The target is a helix-turn-helix transcriptional regulator from Actinomycetes, possibly a single domain of the full protein. The site considered here is built mostly from helices and their neighboring loops, with many arginines among smaller polar and hydrophobic residues.

Target sequence: MQGSAAGADGRPWDGAVLLEPGWLVYLGWFATAPAHLHSAWQLLLAAEGEVTLRTPEGVARTLTAAVIPARAPHVTVARRARGVMLWLDARSAAAQALDARFAGPPAGRDPADRVSVAAWAEAGGAFAGPAGDLVRGLSPATASRRELTDALRPLLTAVSDLPGEAVAPRPRHPALTDALALLPRLAGGPVTLGQLAAEVGLSASRLGRLFTDELGLSFTDCRRWARLRRAMEEVRHGASLTRAASAAGFTDSAHLTRVTREMFGLSPSFLATSVRWL

Starting minibinder, 64 residues: MKDEILEKFSGDPELALIVKSYLIDWGYRDDYPEYLQELIDLGASEEEIEAFKEQHRKWLEEEQ

Predicted complex (target, then binder):
Amino acid sequence: MQGSAAGADGRPWDGAVLLEPGWLVYLGWFATAPAHLHSAWQLLLAAEGEVTLRTPEGVARTLTAAVIPARAPHVTVARRARGVMLWLDARSAAAQALDARFAGPPAGRDPADRVSVAAWAEAGGAFAGPAGDLVRGLSPATASRRELTDALRPLLTAVSDLPGEAVAPRPRHPALTDALALLPRLAGGPVTLGQLAAEVGLSASRLGRLFTDELGLSFTDCRRWARLRRAMEEVRHGASLTRAASAAGFTDSAHLTRVTREMFGLSPSFLATSVRWL
Amino acid sequence: MKDEILEKFSGDPELALIVKSYLIDWGYRDDYPEYLQELIDLGASEEEIEAFKEQHRKWLEEEQ
């Protein structure tokens, strides 16, 4: 059962996708998604319309913004909703900060906060106003990568500012910036940390530390995201899942499907069917 | 069990992050060789590498 089907009262997925190291953003009309869970943290903002989130226990809440923890099972029902959804890799620094925020007392994490729809909606309130008007002004058909990332800045700032630690944006190390720019072009072939490091004039150890320190992701994680983007582009250009997986460096289509479902709770074909790549 | 292996790497946050990435869900089986190689590339000790390999072997035996 896939989450991209058009329901009687919902729209099909229709929008644009931006895939960055460690996160994916969808801008567009939301479809109803059946019960699912994913390893990624999900941020949701409906700039128009509403979304109803429902837990397996039957608790439901209609809202316009939410932070949904990784591995929290839920159903998403779209009600003529348009906006953004953001999936953050659970390994990323931003997701780790969110995980710490939702953690309970020092003895461990409180899973009840992770599955509480009320807590999800409350956390979403932190960014609904600041980002809402900017996102509302974006057209999924014509928005650029820069326009989308600019509109998301208040959302991302609100999320990282919630624990009282304001982390000012800082320039990335130039070699990391170059490596991130090269990685999408190389992801379809055998790319190693050592080879990428040589391209940017560093040792493997040095570049690896830049990935973890500045992104909160290992090179392996970042390569997975780059391979995922390559596979999605292959599917968009008409490749079968088997061919797309091979071209992007996945073992087979089952591997691609597992990674995609792990991250987004959706199949590769459904994620790619209405996307405009940014 | 997951806490135990992560503690073996707690003295090096960079290595610990790689181990955390390995431990998350389905990714651990599909990308194990790549996480192993990254630990090696970043200078994990022979003892740390063997502990990581043993954790993976145990996990595969449990199929959980």

All structures and binding effects described here came from computation, and none was measured. Each step mutated the reference, meaning the best design so far, and was compared with it. Mutated residues always belong to the binder.

Step 1 was Ile24→Glu + Glu38→Phe, in the binder's second and third helices. The starting design could not be placed reliably on the target, so neither residue had known contacts. With these mutations, the binder was predicted to bind worse. Its placement was also uncertain, leaving no contacts to explain the result.

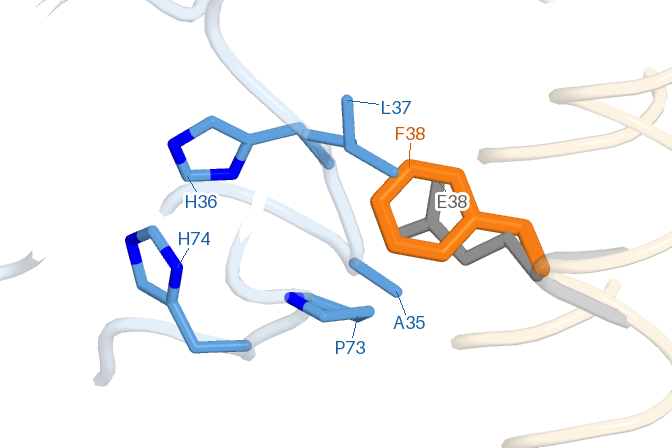
Glu38→Phe near target His36, Leu37 and Pro73, with the starting binder overlaid on the variant's pose; the old side chain is gray, the new one orange and target residues blue. Only one of the repeated predictions is pictured each time, with dashes for its possible hydrogen bonds; the text counts only contacts that most of the models share.

Step 2, Leu17→Glu + Asp31→Arg, put a charge on the second helix and reversed one on the third, again at positions without known partners. The variant underperformed the reference in the prediction. It had no dependable pose either, and the starting design stayed in place.

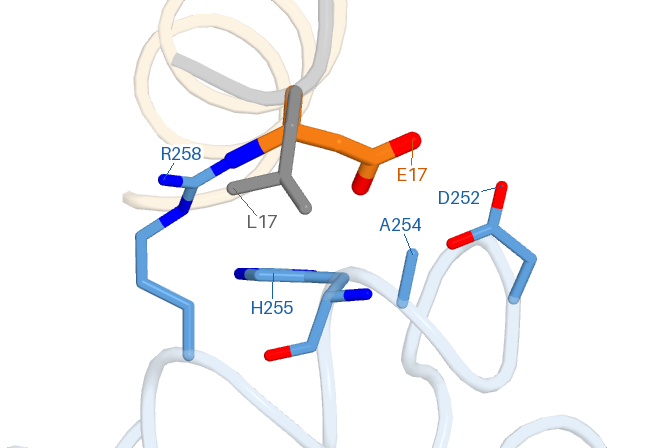
Leu17→Glu near target Asp252, His255 and Arg258, with the starting binder overlaid on the variant's pose.

Step 3, Glu34→Asp, shortened an acidic side chain on the third helix whose contacts were likewise unknown. Predicted affinity improved, and this became the reference. The binder now had a defined pose, with Asp34 resting against target Thr220 and forming a salt bridge with Arg223. Aspartate is one methylene shorter than glutamate and less flexible, which may have held the charge where the arginine could use it.

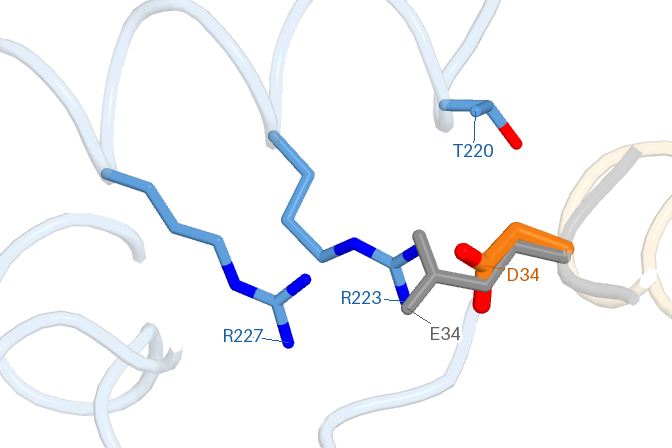
Glu34→Asp with target Thr220, Arg223 and Arg227.

Step 4, Asp34→Lys, reversed the charge that paired with target Arg223. In the presence of lysine, computed binding was greatly diminished. The binder no longer settled into a reliable pose, probably because an attraction to the arginine had become a repulsion.

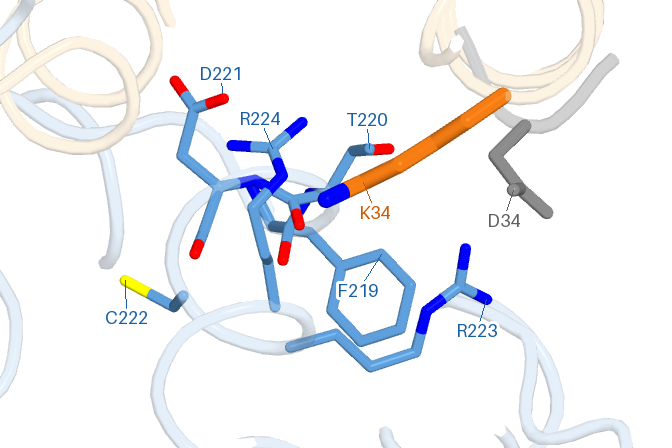
Asp34→Lys overlaid on the reference pose, near target Thr220, Arg223 and Arg224.

Step 5 was Ser21→Trp + Asp34→Gln. Ser21, on the second helix, lay against target Arg91 and hydrogen-bonded to Asp221, while Asp34 held Arg223. When the pair was modeled, the complex was destabilized. The pose became uncertain. Neutral glutamine cannot form a salt bridge, and tryptophan may have crowded the serine's space, so either could have been responsible.

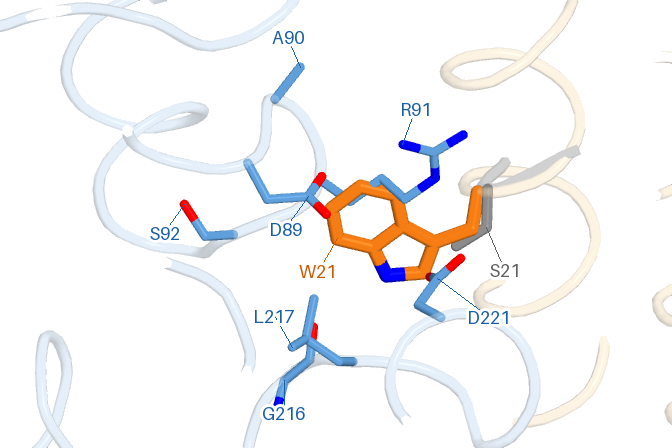
Ser21→Trp overlaid on the reference pose, near target Arg91, Leu217 and Asp221.

Step 6, Asp30→Asn + Asp31→Leu, changed adjacent acids on the third helix that formed salt bridges with target Arg258 and Arg224, respectively. Given these mutations, the binder was expected to bind far worse. No trustworthy pose remained. Asparagine keeps roughly the shape of aspartate and leucine a similar size, so lost charge was a plausible cause.

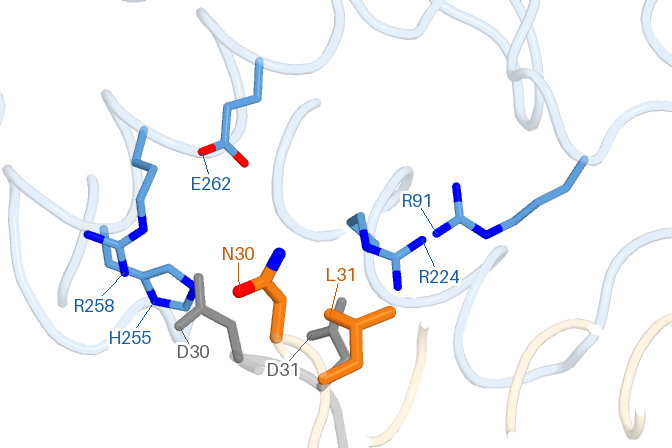
Asp30→Asn + Asp31→Leu overlaid on the reference pose, near target Arg224, His255 and Arg258.

Step 7 was Glu14→Leu + Leu17→Val + Trp26→Tyr. On the second helix, Glu14 touched target Thr212 and paired with Arg209, while Leu17 covered Thr212, Gly216, Leu217 and Ser218. Trp26, in the following loop, met target Ser39 and Glu262. The modeled variant fell short of the reference. It could not be placed with confidence. Valine may have been too short to cover the leucine's patch, though the three effects could not be separated.

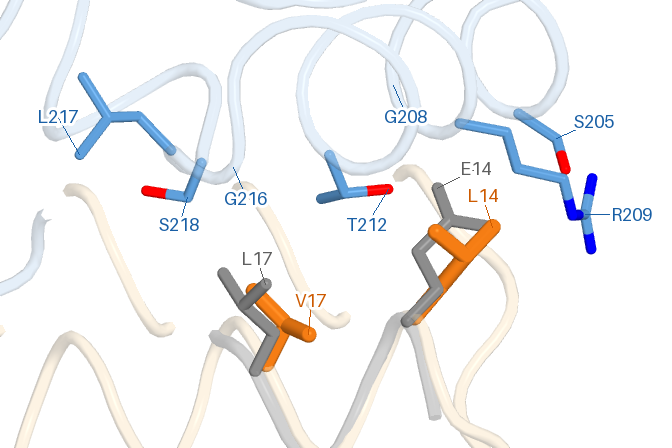
Glu14→Leu + Leu17→Val overlaid on the reference pose, near target Arg209, Thr212 and Leu217.

Step 8 was Ile24→Met + Gly27→Glu. Ile24 sat against target Ala90 and Arg91, and Gly27, in the loop, had no consistent partner. Computed affinity rose, and both mutations were carried forward. The pose shifted, placing Met24 on target Leu37 and Pro73, while Glu27 only grazed Glu262. Binder Ser21 and the backbone of Leu17 gained hydrogen bonds to target Arg71, whereas binder Lys20 and Tyr35 lost theirs to Gln96 and Arg91. Flexible methionine may have suited its hydrophobic neighbors, but the gain could also have come from Glu27 or the overall rearrangement.

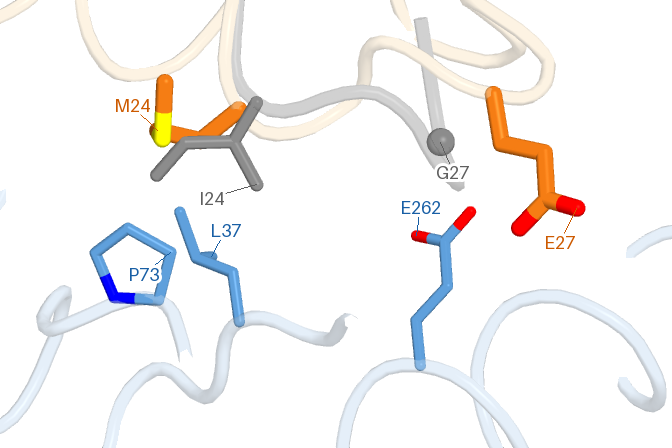
Ile24→Met + Gly27→Glu near target Leu37, Pro73 and Glu262, with the previous binder overlaid on the variant's pose.

Step 9 was Met24→Ser + Asp41→Asn + Leu42→Met. Met24 covered target Leu37 and Pro73. On the third helix, Asp41 touched target Ala204, and Leu42 lay on Gly208 and Arg209, hydrogen-bonding to the latter through its backbone. With these changes, binding appeared much weaker in the model. The pose was no longer defined. Small, polar serine would be a poor cover for a hydrophobic patch, although the other mutations may have contributed.

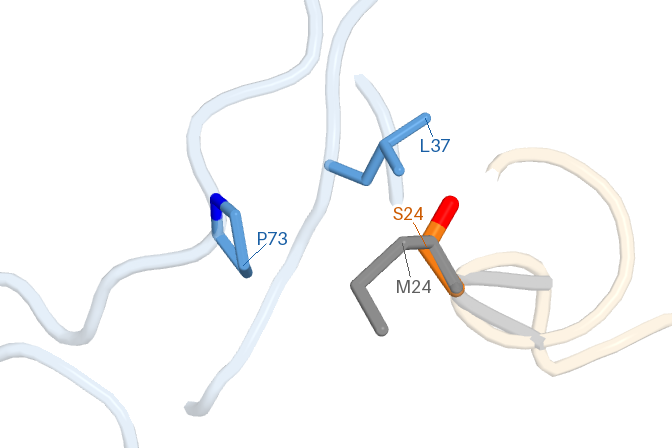
Met24→Ser overlaid on the reference pose, near target Leu37 and Pro73.

Step 10 was Leu17→Ala + Asp34→Glu. Leu17 contacted target Arg71, Thr212 and the Gly216 to Ser218 stretch, and Asp34 paired with Arg223. The modeled complex was strongly destabilized. Ala17 kept only the backbone hydrogen bond to Arg71, and binder Tyr35 lost its hydrogen bond to target Asp221. Glu34 still formed the salt bridge and packed against Arg223. The missing leucine packing was the most visible cost, but step 3 suggested that glutamate was also the poorer acid here.

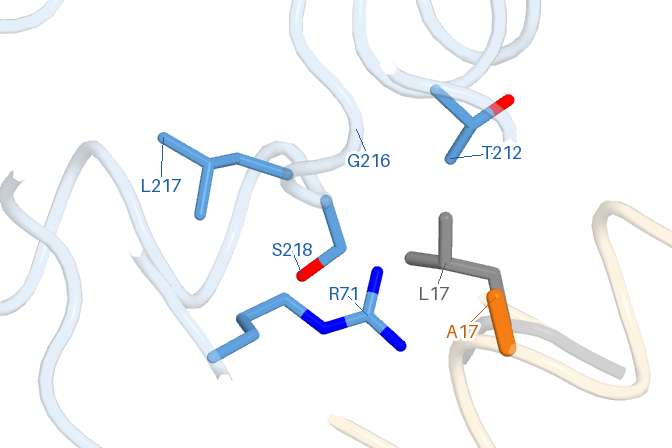
Leu17→Ala with target Arg71, Thr212, Gly216, Leu217 and Ser218.

Step 11 was Glu27→Arg + Leu42→Thr. Glu27 just brushed target Glu262, while Leu42 rested on Gly208 and Arg209. So mutated, the binder was predicted to bind far worse. Its position on the target became unclear. Threonine offers less hydrophobic reach than leucine, and another positive charge may have been unwelcome among the target's arginines.

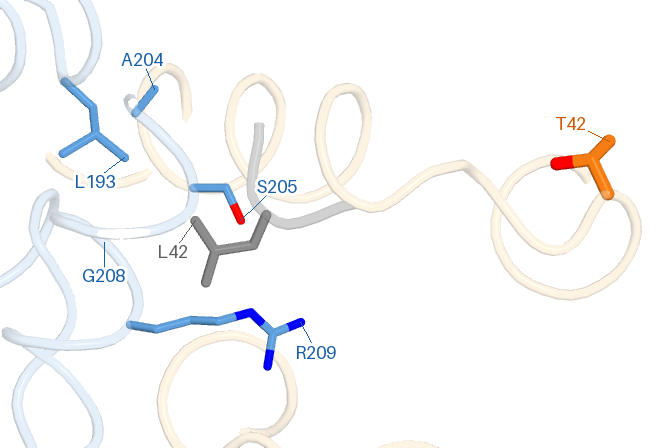
Leu42→Thr overlaid on the reference pose, near target Leu193, Gly208 and Arg209.

Step 12 was Met24→Gly + Tyr35→Glu. Met24 lay on target Leu37 and Pro73, and Tyr35, on the third helix, packed against Thr220 and hydrogen-bonded to Asp221 and Arg224. The variant was computed to perform far below the reference. No reliable pose emerged. Glycine removes the side chain and tends to loosen a helix, while glutamate lacks the ring and could have repelled Asp221.

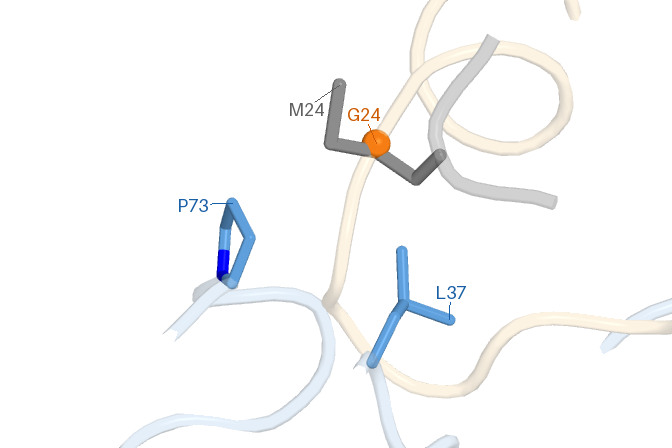
Met24→Gly overlaid on the reference pose, near target Leu37 and Pro73.

Step 13 was Glu14→Ala + Trp26→Pro + Asp30→Glu. Glu14 touched target Thr212 and paired with Arg209, but also sat near the like-charged Asp213. Trp26 had no lasting contact in this pose, and Asp30 met target His255 and Arg258. Predicted affinity improved, making this the reference.

Ala14 still packed on Arg209 and Thr212, giving up the salt bridge along with the likely repulsion. Pro26 touched target Glu262, and the longer Glu30 added a hydrogen bond to Thr251 while keeping its earlier partners. Binder Glu27 gained a salt bridge with Arg258, perhaps because proline stiffened the loop. Against this, binder Tyr28 left Arg258, and the hydrogen bonds from binder Leu17 to Arg71 and Tyr35 to Asp221 disappeared. No single mutation could be credited.

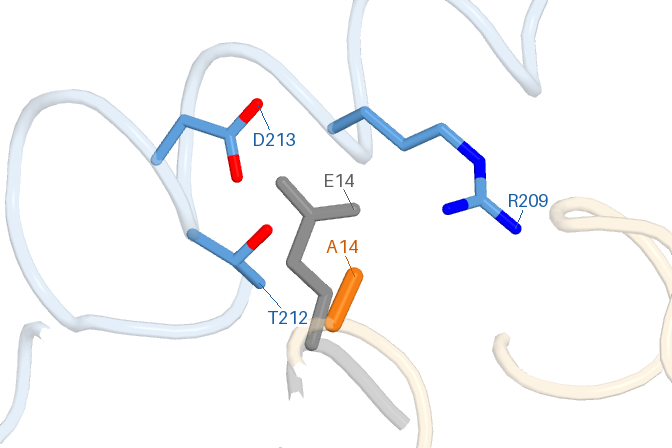
Glu14→Ala with target Arg209, Thr212 and Asp213.

Step 14, Glu27→Gly + Asp31→Phe, replaced acids that paired with target Arg258 and Arg224, respectively. In their absence, computed binding was diminished. Gly27 made no stable contact, and Phe31 lay against Arg224 and His255. Binder Tyr35 regained its hydrogen bond to target Asp221, while Glu30 lost the one to Thr251. Aromatic packing apparently did not make up for the lost charge pairing.

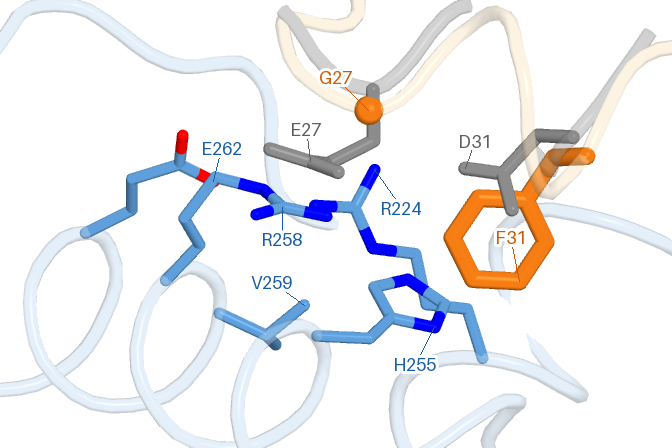
Asp31→Phe + Glu27→Gly with target Arg224, His255, Arg258 and Glu262.

Step 15 was Ile18→Val + Leu42→Met. Ile18, on the second helix, scarcely reached target Ser218, and Leu42 lay on Gly208 and Arg209. When these were modeled, the complex was stabilized, and both were kept. Val18 made only glancing contact with target Thr212 and Ser218. Met42 kept the leucine's packing, extended it to Leu193 and moved its backbone hydrogen bond from Arg209 to Ser205. Binder Asp41 also reached target Leu193 and hydrogen-bonded to the Gly194 backbone, and Asp34 packed against Arg223. Methionine's reach was a plausible reason, though it was never tested alone. Its presence here suggested that the loss in step 9 came from the accompanying mutations.

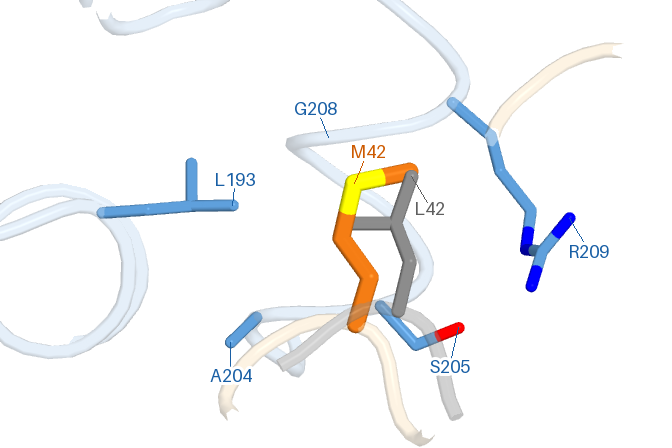
Leu42→Met with target Leu193, Ser205, Gly208 and Arg209.

Step 16, Pro26→Met + Glu27→Ser, changed the loop where Pro26 touched target Glu262 and Glu27 paired with Arg258. The binder was expected to bind about as well as before, and the reference was retained. Met26 had no consistent partner, and Ser27 only skimmed Glu262. Binder Ser21 and Glu30 also lost hydrogen bonds to target Arg71 and Thr251. The contacts did not explain why these losses cost so little. The Glu27 salt bridge seemed dispensable, which made Asp31→Phe the likelier problem in step 14.

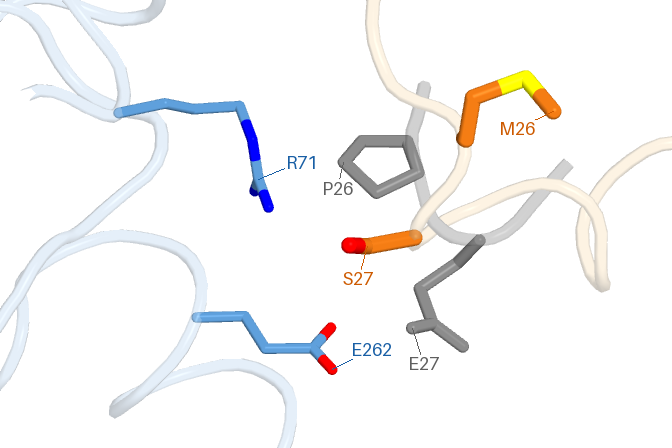
Glu27→Ser + Pro26→Met near target Arg71 and Glu262, with the reference binder overlaid on the variant's pose.

Step 17 was Asp12→Leu + Asp25→Lys, both in loops. Asp12 formed a salt bridge with target Arg209, and Asp25 formed one with Arg224 while lying near the like-charged Glu262. The variant underperformed the reference in the prediction. Leu12 found no regular partner. Lys25 touched target Leu37 and paired with Glu262, but now faced the positive Arg224. Binder Tyr28 and Tyr35 gained contacts, while Leu17, Pro26 and Glu30 lost some. The lysine probably traded one charge conflict for another, leaving the lost Arg209 pairing uncompensated.

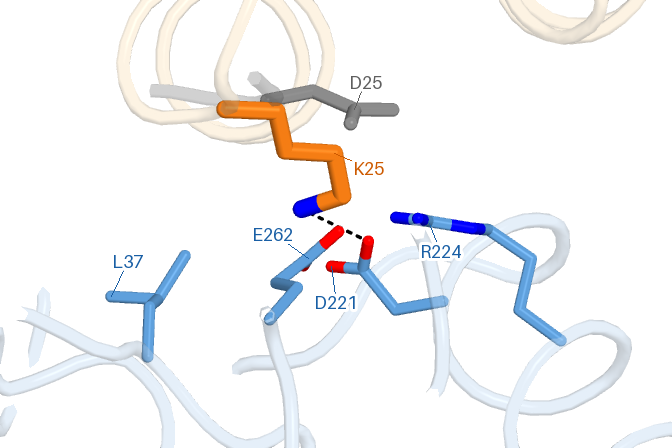
Asp25→Lys with target Leu37, Asp221, Arg224 and Glu262.

The best design overall came from step 15 and carried Glu14→Ala + Ile18→Val + Ile24→Met + Trp26→Pro + Gly27→Glu + Asp30→Glu + Glu34→Asp + Leu42→Met. It was predicted to bind far better than the start, with a confidently modeled interface.

Final sequence: MKDEILEKFSGDPALALVVKSYLMDPEYREDYPDYLQELIDMGASEEEIEAFKEQHRKWLEEEQ

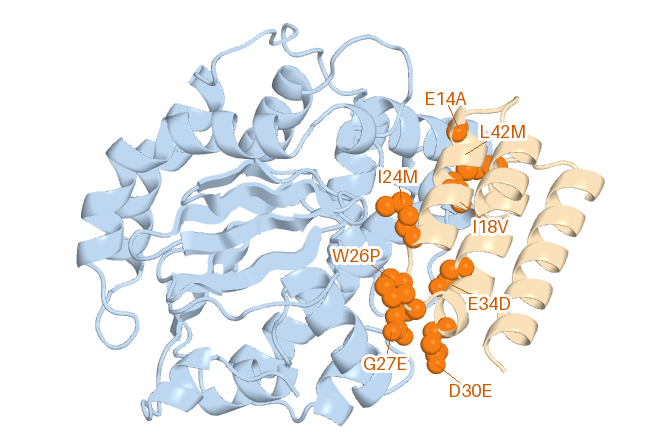
The whole final complex, with the target pale blue, the binder pale orange and side chains that differ from the start as orange spheres.

For this target, the predictions favored acidic binder residues facing the arginines. The clearest case, tested alone, was Asp34 against target Arg223. Evidence from combined mutations also supported Asp31 and Asp25 against Arg224, an acid at position 30 against Arg258, and Asp12 against Arg209.

They also favored long hydrophobic side chains: Leu17 on target Thr212 and Gly216 to Ser218, Met24 on Leu37 and Pro73, and Met42 on Leu193, Gly208 and Arg209. Polar contacts completed the modeled interface, with binder Ser21 bonding to target Arg71 and Asp221, Tyr35 to Arg224, Glu38 to Thr220 and the Phe219 backbone, and Asp41 to the Gly194 backbone. Binder Lys20 paired with target Asp110 and Asp113. Alanine sufficed at binder position 14, near target Asp213, and positions 26 and 27 tolerated some variation.

The predictions argued against neutralizing or reversing the acids at binder positions 12, 25, 30, 31 and 34, shrinking the side chains at 17, 24 and 42, or replacing Ser21 with a bulky residue or Tyr35 with an acid. Most of these changes were modeled only in combination, so their individual costs remained uncertain.